# Stepwise mutation of a minibinder against a Parabacteroides RelE/ParE toxin

The target was a type II toxin-antitoxin system RelE/ParE family toxin from Parabacteroides.

Target sequence: METLTVRWNNDASDKFIELAQWFETHMGEKAANKFIEGIMHSIELLTTNPQLGFVEPELSGRSKQYRAIIEHKRYKIIYFVENDAIHIADIWNCLQDNSNSKIK

Starting binder sequence: MSLLDELIELAEEGVERYSNKKARIALDALEVLARRYRNGELAGKSDAEIFRLLRVVINYLDRISEDEIVKEIREVFDELVAEN

Folding the sequences together gives this model.
């Protein structure tokens, strides 16, 4: 069984850590840990199942084939596979406007 | 070598080592944040805000890994905070 390495794009890393701190500040350390564990579990699944996510239709025609996996019906983890690595490109809140995404 | 440089090197080493997958994923995120801080790419955030973000990731690492490198990361981070 081959496992892929994970690389965070700058914007994705920023959003992940800022969300984790937001949970810590507003809902306590336990909630932050639960959020982090959920995201990490989903990414861990991608390392052995890179095709688990669906091709993201809102990003069709971009330079990479972006895929998405949904975490607890709340967050989309946007990623692509390249050079034997999972590249985490962005995290979208399913209930928010994603027009600020820097994906090109 | 600065304490921030040491933190980045430890995170890089941790990503390359045989640790659990969640720890490697978190270490990569830590490395990205720390490198951006060193490079001045986090304009608009105070040092205190950046340290709070780093602490969130380091606290998670402490919970899920007993790897020596994670302990070294905590020690270097604590010194970095004390210096500032």

All structures and binding effects here were predicted rather than measured, so experiments might show something different.

## 1. Phe51Tyr

Phe51Tyr, in binder helix 3, scored about level with the starting sequence. Neither ring made steady contact with the target, which probably left the added hydroxyl nothing to contribute. The starting design remained the parent sequence, the best so far and the basis for the next step.

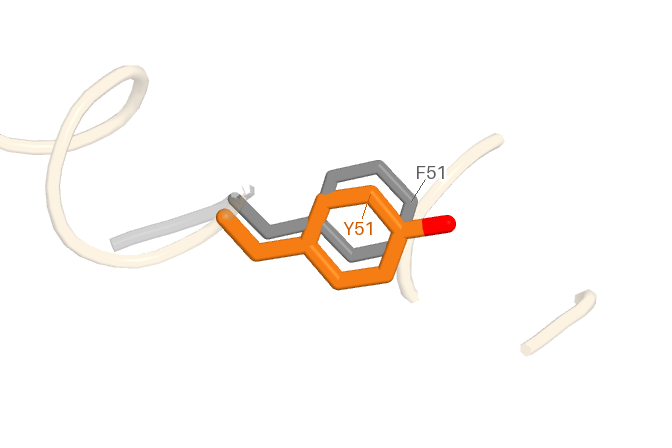
Phe51Tyr, with the old side chain gray and the new one orange; target residues, otherwise blue, are too distant to be drawn. Throughout, dashed lines are the polar contacts of just the one model drawn; the text goes by what most predictions agree on, which may be fewer bonds.

## 2. Asp28Lys and Arg63Leu

With Asp28Lys in helix 2 and Arg63Leu in helix 3, the modelled interface deteriorated sharply. In the parent sequence, Asp28 formed a salt bridge with target Arg7, and Arg63 formed one with target Glu37. The mutant could not be placed reliably on the target. Removing both charge pairs may explain this, although their effects were not separated.

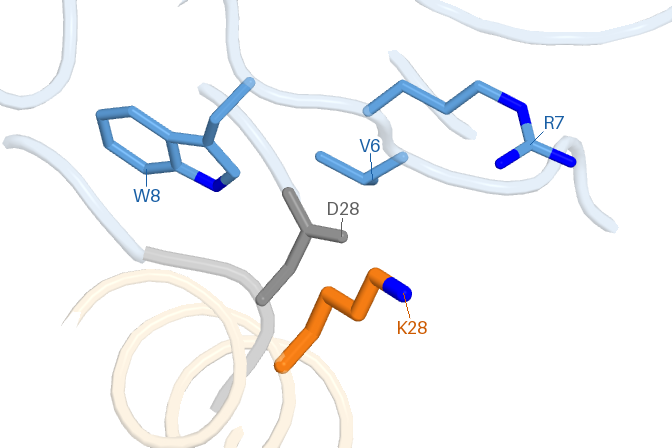
Asp28Lys beside target Val6, Arg7 and Trp8.

## 3. Ala34Leu

The helix 2 mutation Ala34Leu left the modelled interface essentially unchanged and was not kept. Neither alanine nor the larger leucine engaged the target consistently, so the extra hydrophobic surface apparently went unused.

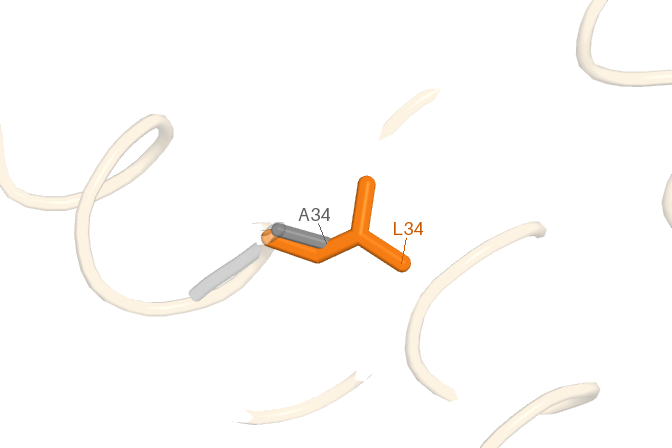
Ala34Leu, with no target residue near enough to be drawn.

## 4. Ile25Met and Arg63Glu

Ile25Met and Arg63Glu together scored far below the parent sequence. Ile25, in helix 2, had rested against a hydrophobic patch formed by target Val6, Trp8, Met40 and Ile43. No dependable binding geometry emerged for the mutant. Flexible methionine may have fitted that patch poorly, or Glu63 may have repelled target Glu37.

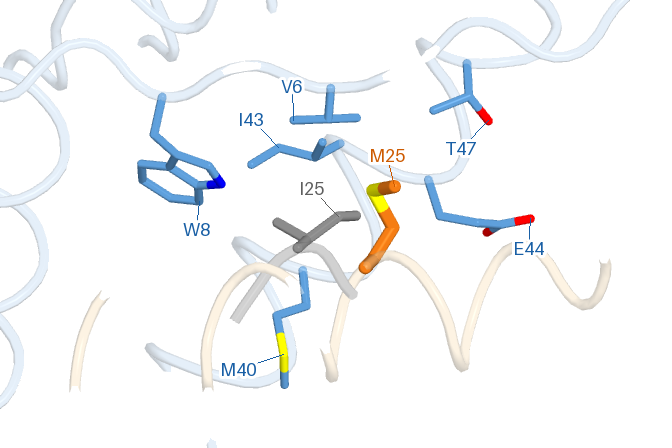
Ile25Met among target Val6, Trp8, Met40, Ile43, Glu44 and Thr47.

## 5. Ala29Phe

Ala29Phe, in helix 2, was expected to hurt binding severely. Alanine had touched target Trp8, while phenylalanine also reached Phe16, Ile17 and Met40. Although further contacts appeared elsewhere, binder Lys22 lost its salt bridge to target Glu37, and binder Ile25 its backbone hydrogen bond to Trp8. The ring was probably too bulky to fit without displacing its neighbours.

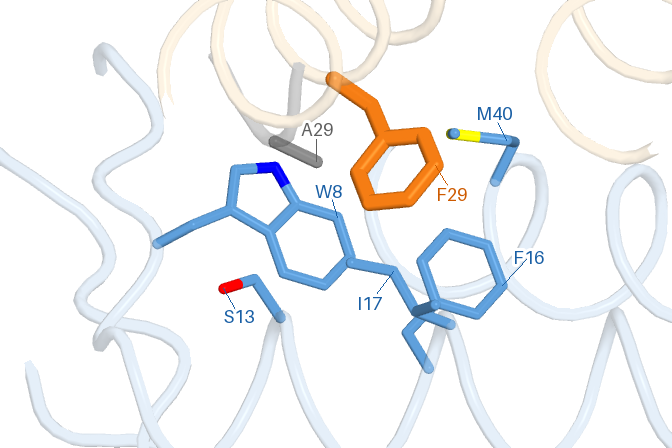
Ala29Phe with target Trp8, Ser13, Phe16, Ile17 and Met40.

## 6. Lys22Tyr

Lys22Tyr, also in helix 2, scored below the parent sequence. Tyrosine retained lysine's contacts with target Met40 and Glu44 and added His41, but could not form the salt bridge with Glu37. The added packing apparently did not compensate for the missing charge.

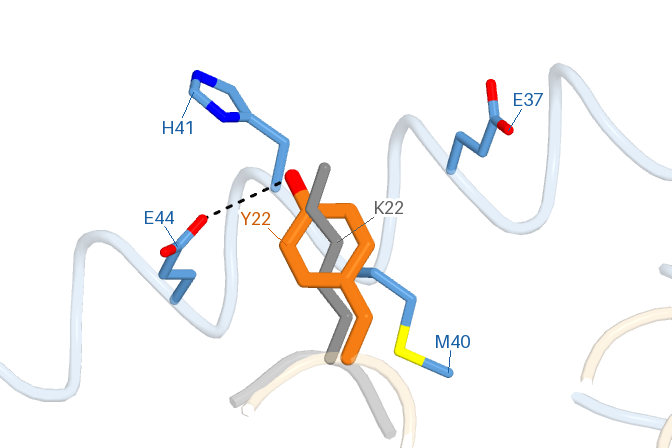
Lys22Tyr near target Glu37, Met40, His41 and Glu44.

## 7. Leu33Gln and Tyr60Leu

After Leu33Gln in helix 2 and Tyr60Leu in helix 3, the modelled interface deteriorated greatly. Gln33 stayed against target Ile17 and gained a hydrogen bond to Ser13. Binder Tyr60 had covered target Ile36, Glu37 and Met40, whereas leucine reached only Ile36. Either this reduced coverage or a polar amide beside Ile17 could have been responsible.

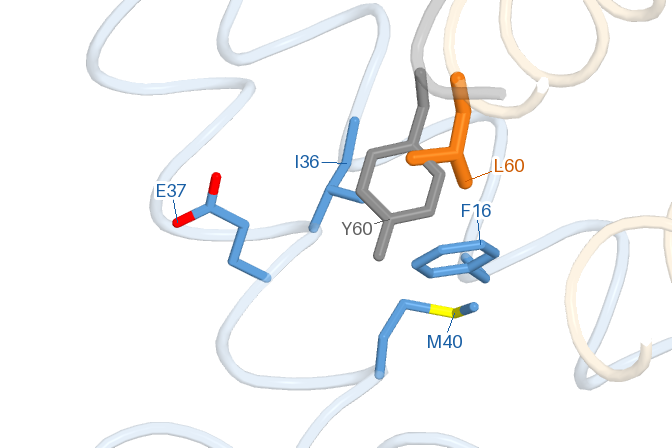
Tyr60Leu with target Phe16, Ile36, Glu37 and Met40.

## 8. Tyr60Ile

Tyr60Ile alone scored far below the parent sequence, and its position on the target was uncertain. The short, branched isoleucine probably could not reach target Glu37 and Met40, as seen for leucine in the previous step.

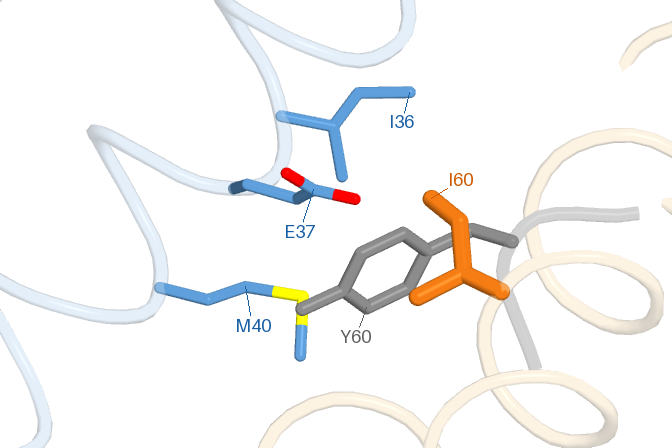
Tyr60Ile beside target Ile36, Glu37 and Met40.

## 9. Lys22Arg and Asp28Lys

Combining Lys22Arg with Asp28Lys in helix 2 was expected to hurt binding substantially. No reliable complex was predicted. Arginine preserved the charge facing target Glu37, whereas Lys28 reversed the charge facing target Arg7. The reversal, shared with step 2, was the likelier cause, but it was not tested alone.

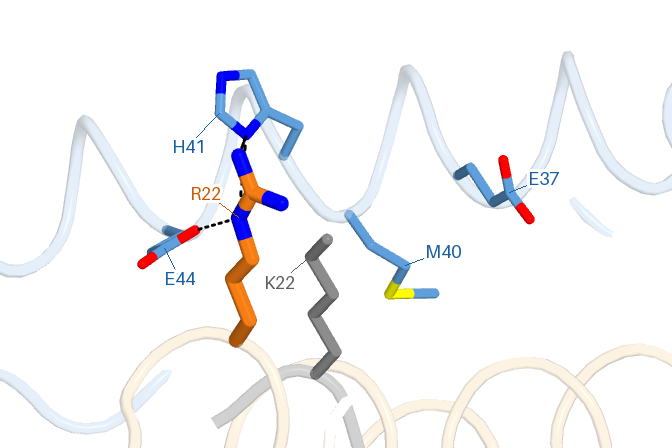
Lys22Arg near target Glu37, Met40, His41 and Glu44.

## 10. Leu53Val and Tyr60Gln

With Leu53Val and Tyr60Gln, both in helix 3, the modelled interface improved, and this design became the parent sequence. The binder shifted on the target. Leu53 had lain against target Ile17, Glu18 and Gln21, while the smaller valine met a wholly hydrophobic group, Phe16, Ile17 and Ile36. Binder Gln60 gave up target Ile36 but still reached Glu37 and Met40.

In helix 2, binder Ala29, Val32 and Leu33 gained contacts with target Met40, Trp8 and Phe16, respectively. The smaller side chains may together have allowed closer hydrophobic packing, outweighing losses that included binder Lys22's salt bridge.

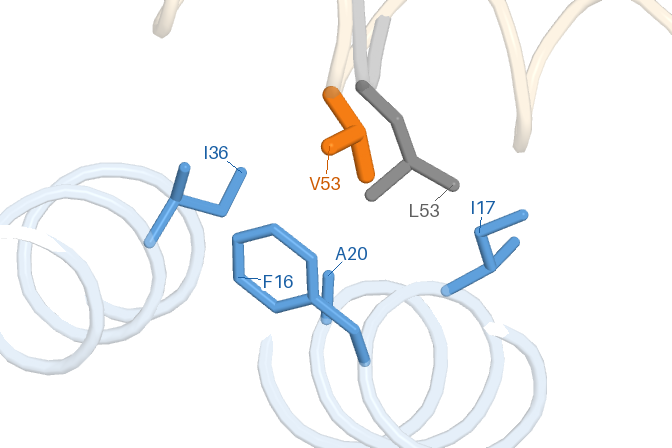
Leu53Val with target Phe16, Ile17, Ala20 and Ile36, the old binder laid onto the new pose.

## 11. Asp28Glu

Asp28Glu scored above the new parent sequence and was carried forward with Val53 and Gln60. After the shift, this helix 2 aspartate had only grazed target Val6 and Trp8. Glutamate packed against Val6 and hydrogen-bonded to its backbone, while binder Ile25 gained contact with target Thr47. The additional methylene probably supplied the needed reach without changing the charge.

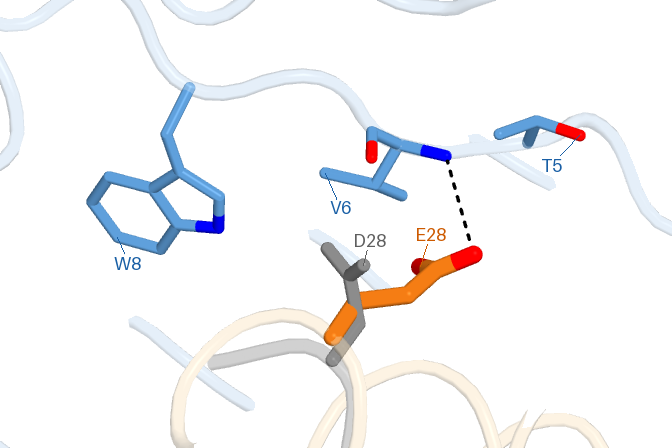
Asp28Glu beside target Thr5, Val6 and Trp8.

## 12. Glu28Asp and Val53Leu

When Glu28Asp and Val53Leu restored two starting residues, the modelled interface deteriorated severely. The mutant had no trustworthy placement, so its contacts could not be assessed. Plausibly, aspartate fell short of the target Val6 backbone while leucine crowded target Phe16, Ile17 and Ile36.

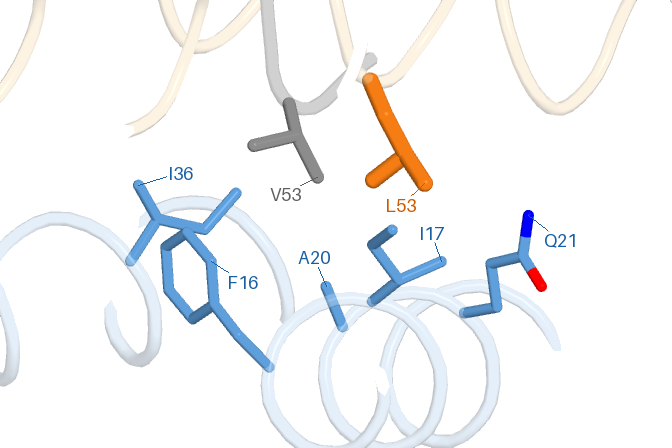
Val53Leu among target Phe16, Ile17, Ala20, Gln21 and Ile36.

## 13. Gln60Tyr

The single reversion Gln60Tyr scored far below the parent sequence. Both side chains touched target Glu37 and Met40, so local contacts did not explain the difference. Elsewhere, binder Lys21 gained contacts, but Ile25 left target Thr47 and binder Lys45 lost its salt bridge with target Asp14. Glutamine therefore mattered in this background, perhaps because the bulkier ring changed how the whole binder sat.

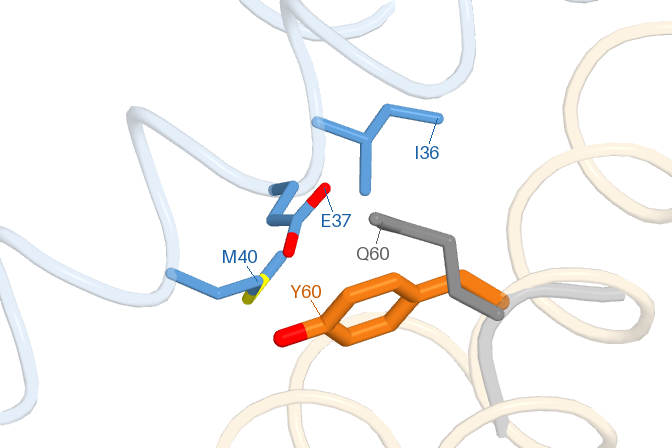
Gln60Tyr with target Ile36, Glu37 and Met40, the old binder superimposed on the new pose.

## 14. Glu28Asp and Glu66Ser

Glu28Asp, paired with the loop mutation Glu66Ser, was expected to hurt binding. Asp28 merely brushed target Val6 and lacked the backbone hydrogen bond, while binder Ile25 and Ala29 lost contact with target Thr47 and Trp8, respectively. Neither residue at position 66 engaged the target steadily, which, together with step 11, pointed to the shortened acid.

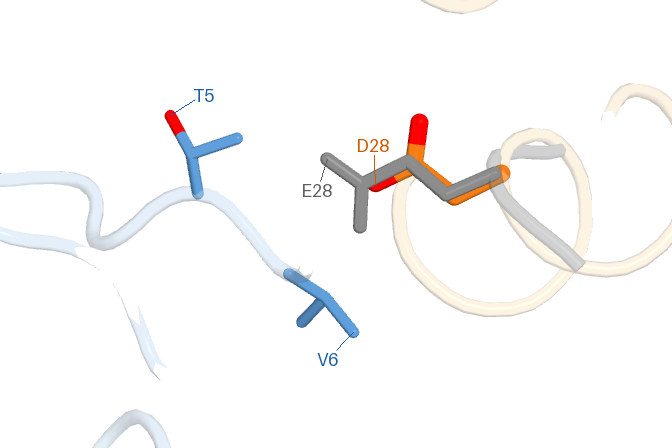
Glu28Asp next to target Thr5 and Val6.

## 15. Leu33Met and Gln60Tyr

The design carrying Leu33Met and Gln60Tyr scored far below the parent sequence. Methionine kept leucine's contacts with target Phe16 and Ile17, and tyrosine added target Ile36. Despite other gains along helix 2, binder Glu28 lost its hold on target Val6. Step 13 suggested that tyrosine could account for the decline, leaving methionine's effect unresolved.

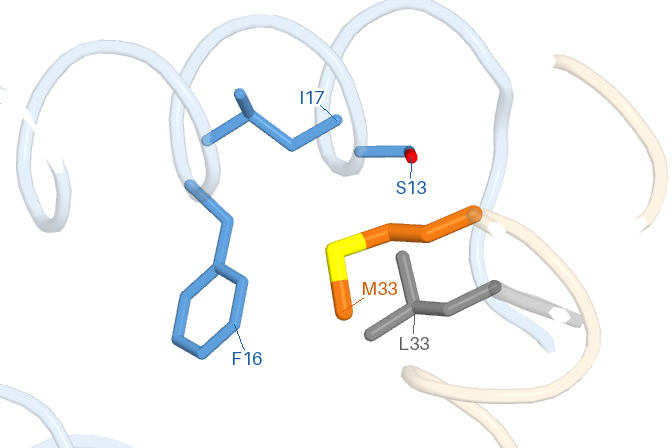
Leu33Met with target Ser13, Phe16 and Ile17.

## 16. Leu33Met and Val53Leu

Leu33Met combined with Val53Leu made the modelled interface deteriorate sharply. Both positions lost contact with target Phe16, and Leu53 also exchanged target Ile36 for Gln21, resembling its starting arrangement. Binder Glu28 lost its hydrogen bond as well. One or both longer side chains probably prevented close seating on the hydrophobic patch.

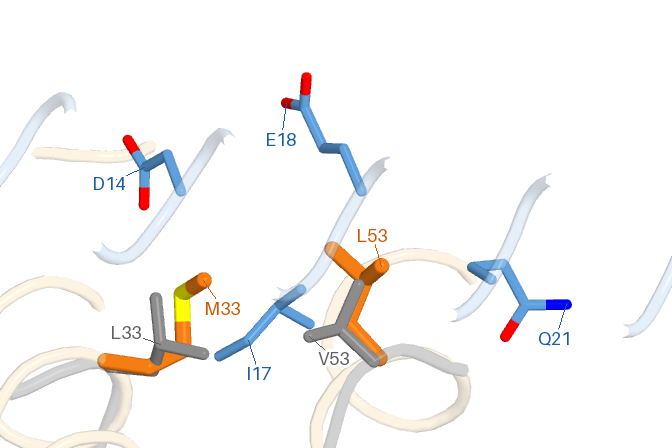
Val53Leu and Leu33Met with target Asp14, Ile17, Glu18 and Gln21, the old binder overlaid on the new pose.

## 17. Val53Leu and Glu66Ser

Val53Leu with Glu66Ser was expected to hurt binding greatly, and the binder's placement was unresolved. Binder Glu66 had made no steady target contact, so leucine was the likelier cause. Val53Leu was never tested alone, but it accompanied a large decline with each partner mutation.

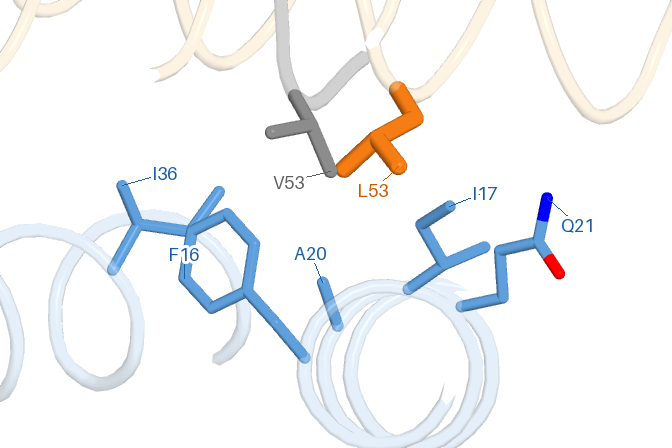
Val53Leu beside target Phe16, Ile17, Ala20, Gln21 and Ile36.

## Final design and what the predictions favored

The best design came from step 11 and carried Asp28Glu, Leu53Val and Tyr60Gln. It scored far above the starting sequence, and its interface was predicted with confidence.

Final binder sequence: MSLLDELIELAEEGVERYSNKKARIALEALEVLARRYRNGELAGKSDAEIFRVLRVVINQLDRISEDEIVKEIREVFDELVAEN

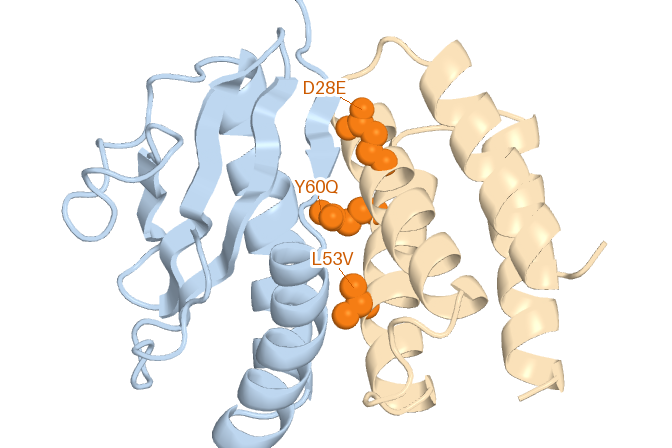
The whole final complex, with the target pale blue, the binder pale orange and side chains that differ from the start as orange spheres.

The predictions favored compact aliphatic side chains against the target's hydrophobic surface. Binder Val53 and Leu33 shared target Phe16 and Ile17, binder Ala29 and Val32 covered target Trp8, and binder Ile25 met target Ile43, Glu44 and Thr47. Beside this core, they favored slender polar residues with sufficient reach: Glu28 for the backbone of target Val6, and Gln60 for target Glu37 and Met40. Binder Arg36, Lys45 and Arg52 supplied salt bridges to the target's acidic Asp14, Glu18 and Glu24, although these binder positions were never varied.

The predictions disfavored phenylalanine at binder position 29 and, in the starting arrangement, tyrosine at 22 or isoleucine at 60. Once the binder had shifted, they disfavored tyrosine at 60, aspartate at 28 and probably leucine at 53. Lysine at 28 and replacements of Leu33 or Arg63 appeared only in poorly scoring pairs, so the evidence against them was less direct. Overall, the modelled target favored side chains that let both helices sit closely over bulkier ones that added local contacts.